# Shaping a minibinder for a DUF4031 protein

The target is a DUF4031 domain-containing protein from Actinomycetota, possibly just one domain of it. The site is largely helical, with hydrophobic residues bordered by charged side chains and loops.

Target sequence: MIYVDSPVWPAHGRLWAHLVSDTSLAELHIFAELLGAPRRGFDRDHYDIPSERVPVAIWLGAQATTSRHIARMLRAAGLRRPKHLTTPRPDLPVFLG

Starting binder, 65 residues: MKKKDFLKVVKRMYKKAKRFFKIVKKELGNHHHHHHDFSPEEFVKIMEKIMKRFKKLFKRLAKEE

All structures here are models, and every verdict on binding is a prediction drawn from them, with nothing measured. Each variant is built on and compared with the template, the best design so far.

## 1. Position 50

Tyrosine goes in place of the binder's Ile50, which rests against target Leu34, Trp59 and Leu60. The variant is predicted to bind worse, and no reliable pose emerges. A bulky ring with a hydroxyl may fit this greasy patch poorly.

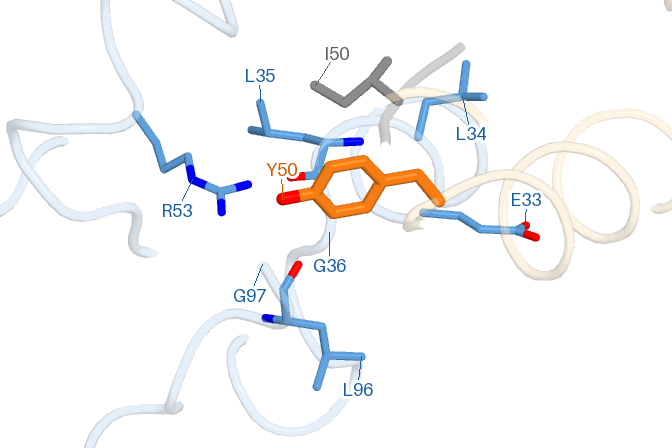
Tyrosine (orange) in place of Ile50 (gray), overlaid on the template pose near target Leu34 and Gly36 (blue). Throughout, dashed lines are the polar contacts of just the one model drawn; the description keeps to bonds found in a majority of the models.

## 2. Positions 21 and 46

Methionine replaces Phe21, which grazes target Trp59, and proline replaces Ile46, which meets target Arg53 and Val56. Predicted affinity decreases, leaving the pose uncertain. Proline disrupts helices, making it the likelier cause.

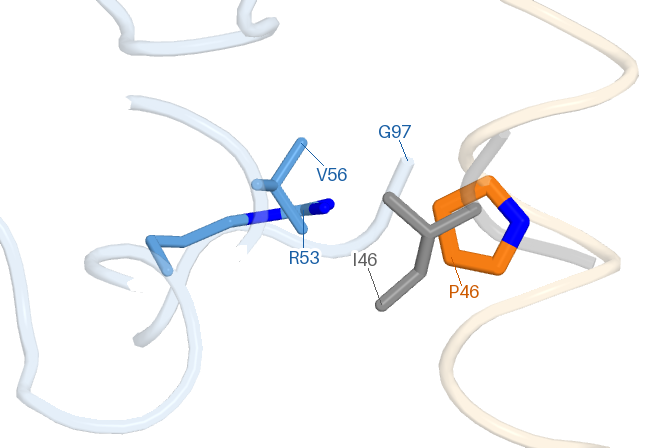
Proline in place of Ile46, near target Arg53 and Val56.

## 3. Positions 20 and 43

This variant has asparagine in place of Phe20, which leans on target Trp59, and arginine in place of Phe43, which covers target Pro55 and Val56. The modelled interaction gets much stronger, and this becomes the template.

Both new side chains touch Trp59, and Asn20 hydrogen-bonds to its backbone. Binder Phe38 settles against Val56 and Trp59, while binder Ala17 and Met47 lose their hold on Trp59. The rearrangement may suit this surface better, though neither mutation can be credited alone.

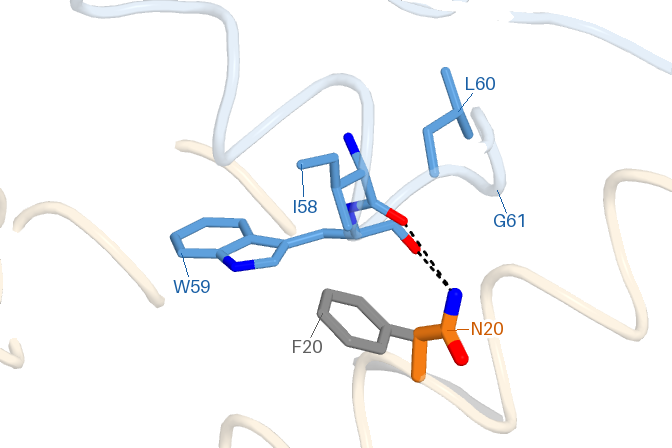
Asparagine in place of Phe20, superimposed beside target Ile58 and Trp59.

## 4. Positions 49 and 54

Alanine stands in for Lys49, next to target Gly97, and leucine for Phe54, which contacts target Leu34 and Leu60. The pair is predicted to be very damaging. No dependable pose remains, perhaps because leucine underfills the ring's space.

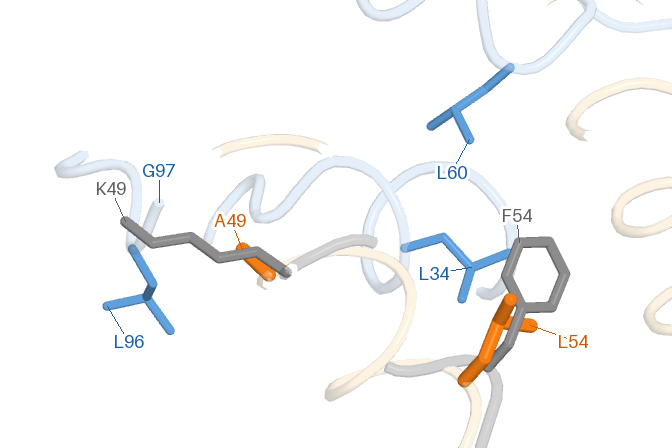
Leucine and alanine in place of Phe54 and Lys49, with target Leu34, Leu60 and Gly97.

## 5. Positions 46 and 53

Glutamate replaces Ile46, now against target Val56 and Trp59. Glutamine replaces the binder's Arg53, which touches target Leu34 and hydrogen-bonds to the backbone of Leu34 and Leu35, despite lying near the target's own Arg53.

Predicted affinity falls sharply, with no trustworthy pose. Hydrophobic contact and backbone bonding may both suffer.

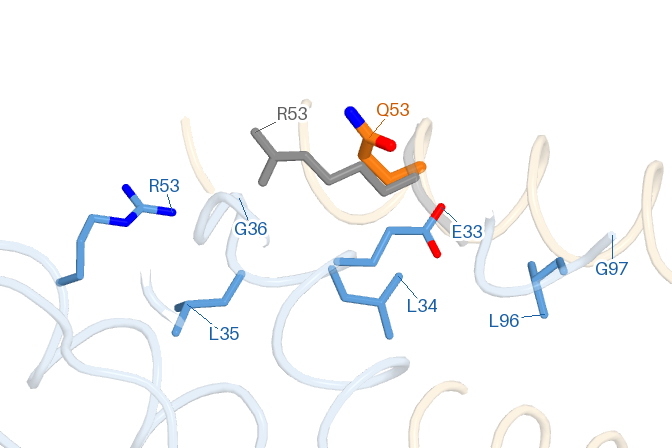
Glutamine in place of binder Arg53, near target Leu34 and Leu35.

## 6. Position 44

Leucine goes in place of Val44, which has no steady target contact. The mutation is predicted to be tolerated, with essentially no change, and is not kept. Leu44 also stays clear of the target, which probably explains the result, although binder Phe38 slips off target Trp59.

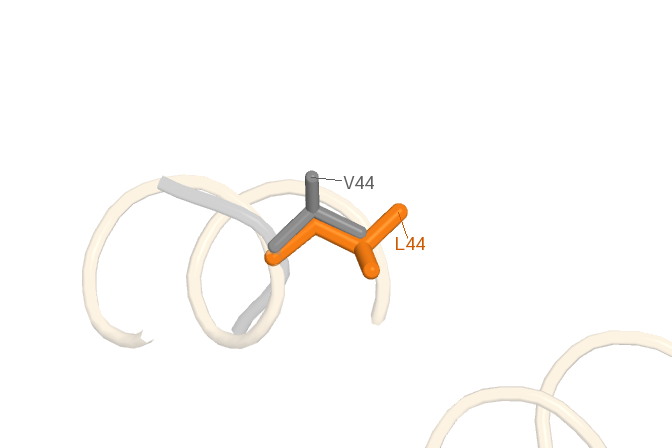
Leucine in place of Val44, with no target residue nearby.

## 7. Positions 12 and 16

Lysine replaces Arg12, the salt-bridge partner of target Glu27, and phenylalanine replaces Lys16, which lies against target Gly61. The result is inferior by the score.

Phe16 reaches Trp59, Leu60 and Gly61, but the salt bridge disappears and binder Val10 leaves target Ile30. The added contact apparently cannot cover those losses.

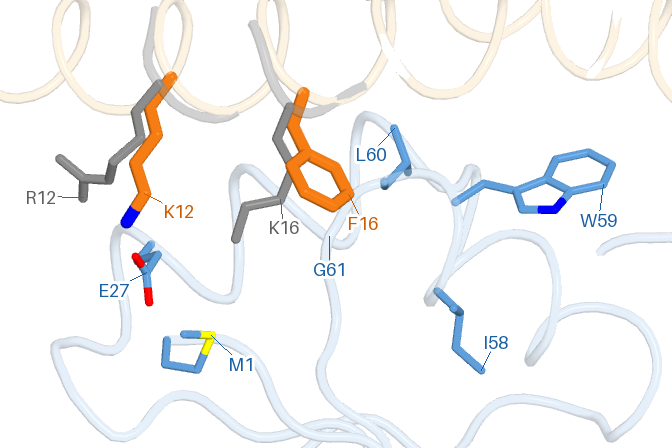
Phenylalanine and lysine in place of Lys16 and Arg12, with target Glu27, Trp59 and Gly61.

## 8. Positions 46 and 54

Here leucine is in place of Ile46, over target Val56 and Trp59, and tyrosine in place of Phe54, over target Leu34 and Leu60. The variant is predicted to bind far worse and has no convincing pose. A hydroxyl among leucines could be costly, as could the altered branching at 46.

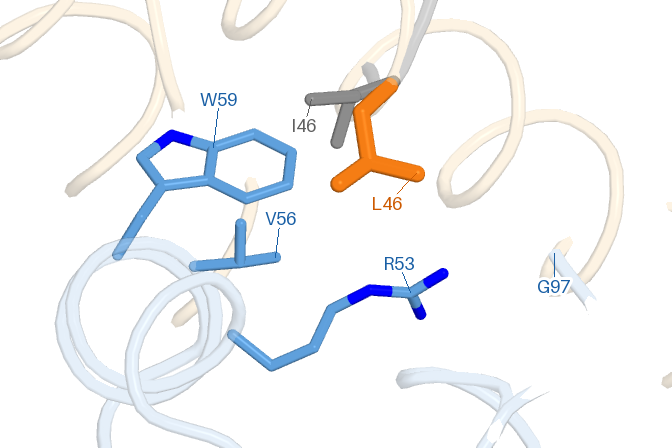
Leucine in place of Ile46, near target Val56 and Trp59.

## 9. Positions 10 and 53

Alanine replaces Val10, which touches target Ile30, and lysine replaces binder Arg53, with its bonds to the target backbone. The modelled interaction gets much weaker and the pose is unresolved. Lysine keeps the charge but lacks arginine's forked array of hydrogen-bond donors, which may matter alongside the shortened side chain at 10.

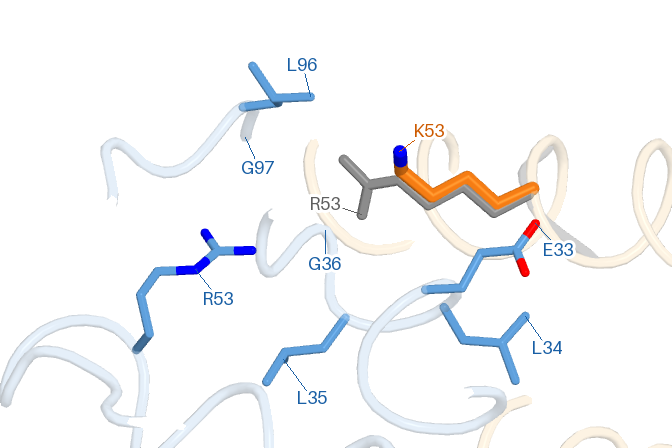
Lysine in place of binder Arg53, overlaid on the template pose by target Leu34 and Leu35.

## 10. Positions 37 and 49

Methionine replaces Asp37, a loop residue without steady target contact, and threonine replaces Lys49, beside target Gly97. Predicted affinity increases, so both are carried forward.

Met37 brushes target Pro55, Thr49 gives up the Gly97 contact, and binder Lys16 gains a hydrogen bond to the backbone of target Gly61. That bond may help, and Lys49 seems dispensable.

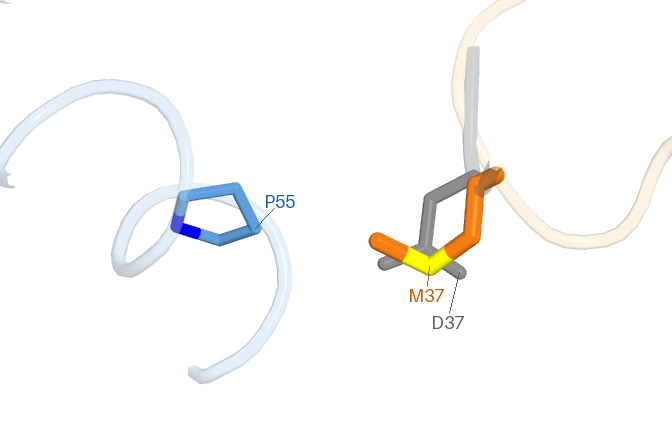
Methionine in place of Asp37, near target Pro55.

## 11. Position 9

Isoleucine goes in place of Val9, which sits against target Glu27 and Ile30. This is predicted to be advantageous and joins the template. The partners stay the same, so the extra carbon probably just fills the space more snugly.

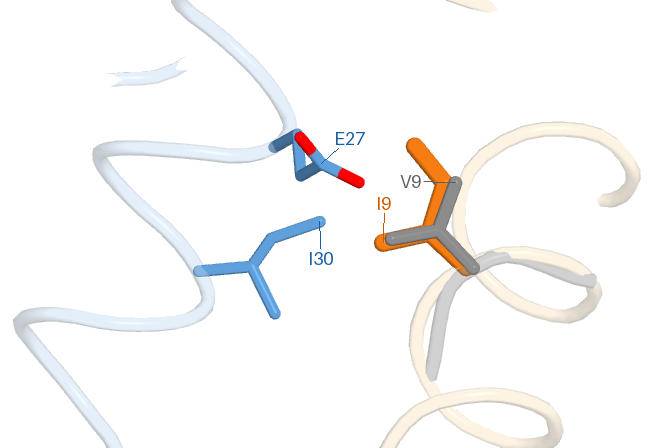
Isoleucine in place of Val9, with target Glu27 and Ile30.

## 12. Positions 4 and 46

Glutamates replace Lys4, which makes no steady contact, and Ile46, against target Val56 and Trp59. The variant is predicted to bind worse.

Glu46 keeps both neighbours and adds a salt bridge to target Arg53, while binder Met37 loses its contact with target Glu52. The bridge may not repay the cost of putting a charge against a hydrophobic surface.

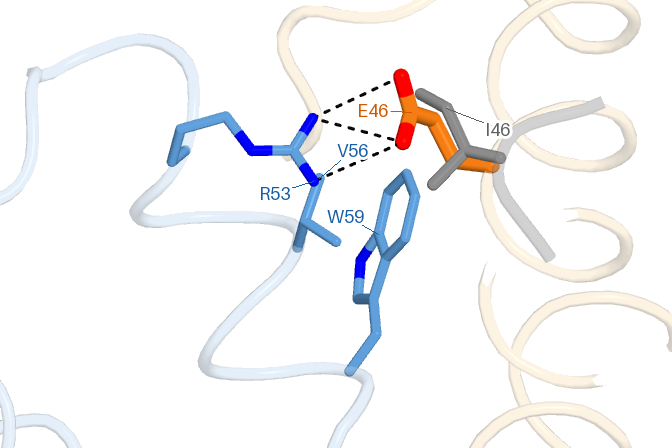
Glutamate in place of Ile46, with target Arg53, Val56 and Trp59.

## 13. Positions 21 and 46

Tyrosine replaces Phe21, now resting on target Trp59, and asparagine replaces Ile46, which spans Val56 and Trp59. By the score, this is far inferior. Both positions lose Trp59, though Asn46 retains Val56. Binder Met47 moves onto the tryptophan but seemingly cannot compensate.

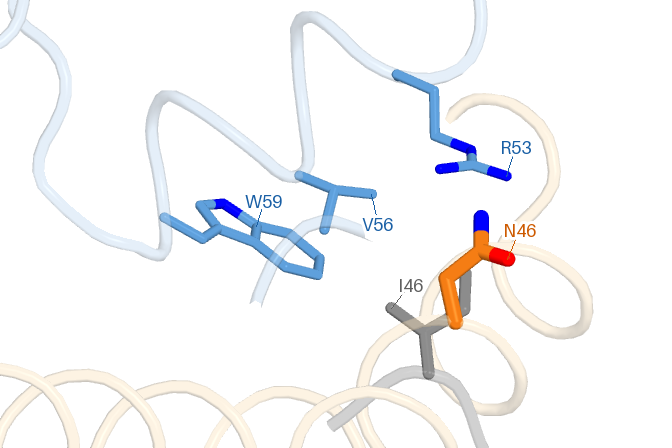
Asparagine in place of Ile46, near target Val56 and Trp59.

## 14. Positions 13 and 37

Phenylalanine goes in place of Met13, which meets target Glu27, Ile30 and Phe31, and serine in place of Met37, beside target Glu52 and Pro55. Predicted affinity is about unchanged, and the template stays.

Phe13 additionally reaches target Ile2 and Leu34, while Ser37 only skims Pro55. Gain and loss may cancel.

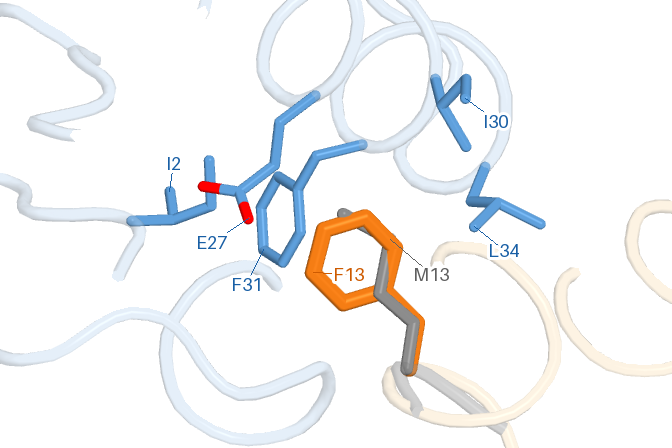
Phenylalanine in place of Met13, among target Ile2, Ile30, Phe31 and Leu34.

## 15. Positions 37 and 54

Leucine replaces Met37, by target Glu52 and Pro55, and asparagine replaces Phe54, against target Leu34 and Leu60. The modelled interaction weakens greatly, without a credible pose. Since position 37 has accommodated quite different residues, suspicion falls on the small polar group at 54.

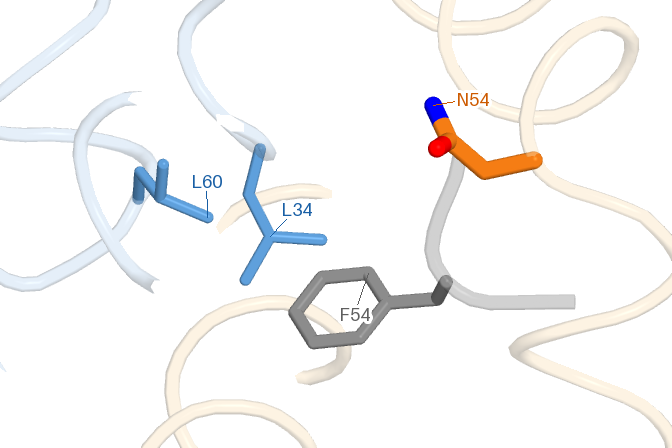
Asparagine in place of Phe54, overlaid on the template pose by target Leu34 and Leu60.

## 16. Positions 53 and 57

Serine replaces binder Arg53, now bonded to the backbone of target Leu34, Leu35 and Leu96. Valine replaces Leu57, which touches Leu34. Together they are predicted to be highly damaging.

Ser53 keeps only the Leu34 bond, and Val57 meets target Glu33 and Leu34. Contacts with target Glu27 also thin out. Serine is probably too short to span arginine's partners.

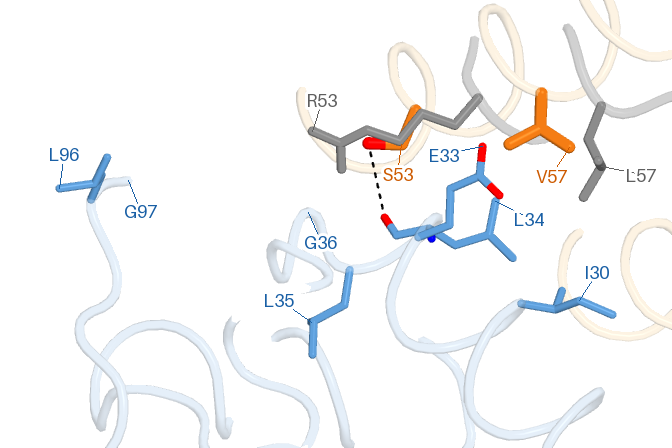
Serine and valine in place of binder Arg53 and Leu57, near target Leu34, Leu35 and Leu96.

## 17. Positions 13 and 43

Leucine goes in place of Met13, against target Glu27, Ile30 and Phe31, and lysine in place of Arg43, against target Trp59. The variant is predicted to bind better and becomes the template.

Leu13 keeps Ile30 and Phe31 but drops Glu27, and Lys43 stays on Trp59. The contacts offer no clear explanation.

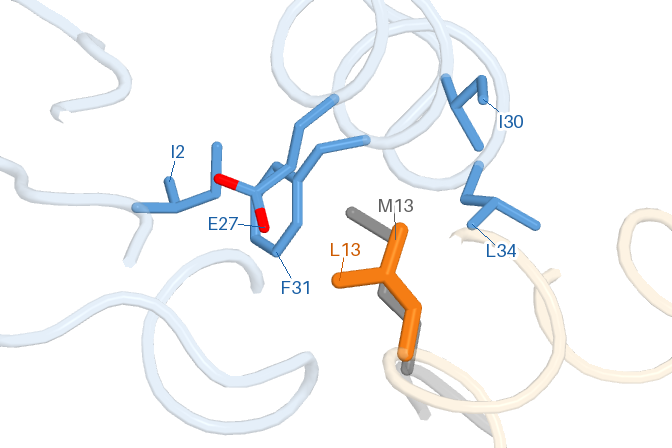
Leucine in place of Met13, with target Glu27, Ile30 and Phe31.

## 18. Positions 2 and 17

Glutamate replaces Lys2, which has no steady contact, and phenylalanine replaces Ala17, which lightly touches target Trp59 and Leu60. Predicted affinity decreases steeply.

Phe17 contacts Leu60, but binder Leu13, Phe21 and Met37 lose target Ile30, Trp59 and Glu52, respectively. The ring may wedge the surfaces apart.

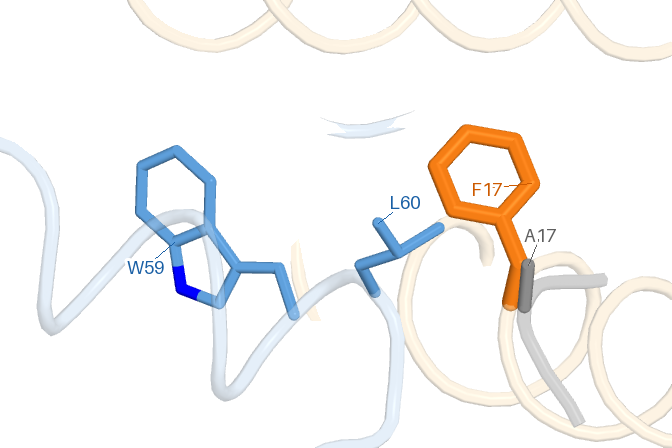
Phenylalanine in place of Ala17, beside target Trp59 and Leu60.

## What the predictions favor

The best design is variant 17, which has a confidently modelled interface and is predicted to bind far better than the start. Its new residues are Ile9, Leu13, Asn20, Met37, Lys43 and Thr49.

Final sequence: MKKKDFLKIVKRLYKKAKRNFKIVKKELGNHHHHHHMFSPEEKVKIMETIMKRFKKLFKRLAKEE

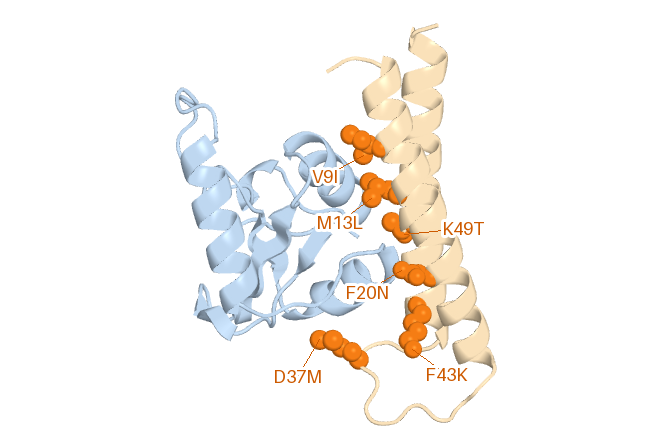
The final complex, with the target pale blue, the binder pale orange and the mutated side chains as orange spheres.

The predictions favor hydrophobic cover over the target's nonpolar patches. Binder Ile9, Val10 and Leu13 surround target Ile30, and Phe54 spans target Leu34 and Leu60. Binder Phe21, Phe38, Lys43 and Ile46 gather around target Trp59.

Polar side chains are favored where they reach target backbone: Asn20 to Ile58 and Trp59, Lys16 to Gly61, and binder Arg53 to Leu34, Leu35 and Leu96. Binder Arg12 and Arg60 pair with target Glu27 and Glu33.

The models argue against tyrosine at binder position 50, bulk at 17, and replacing Ile46, Arg53 or Phe54. Only the first was tested alone, so the other warnings rest on paired mutations.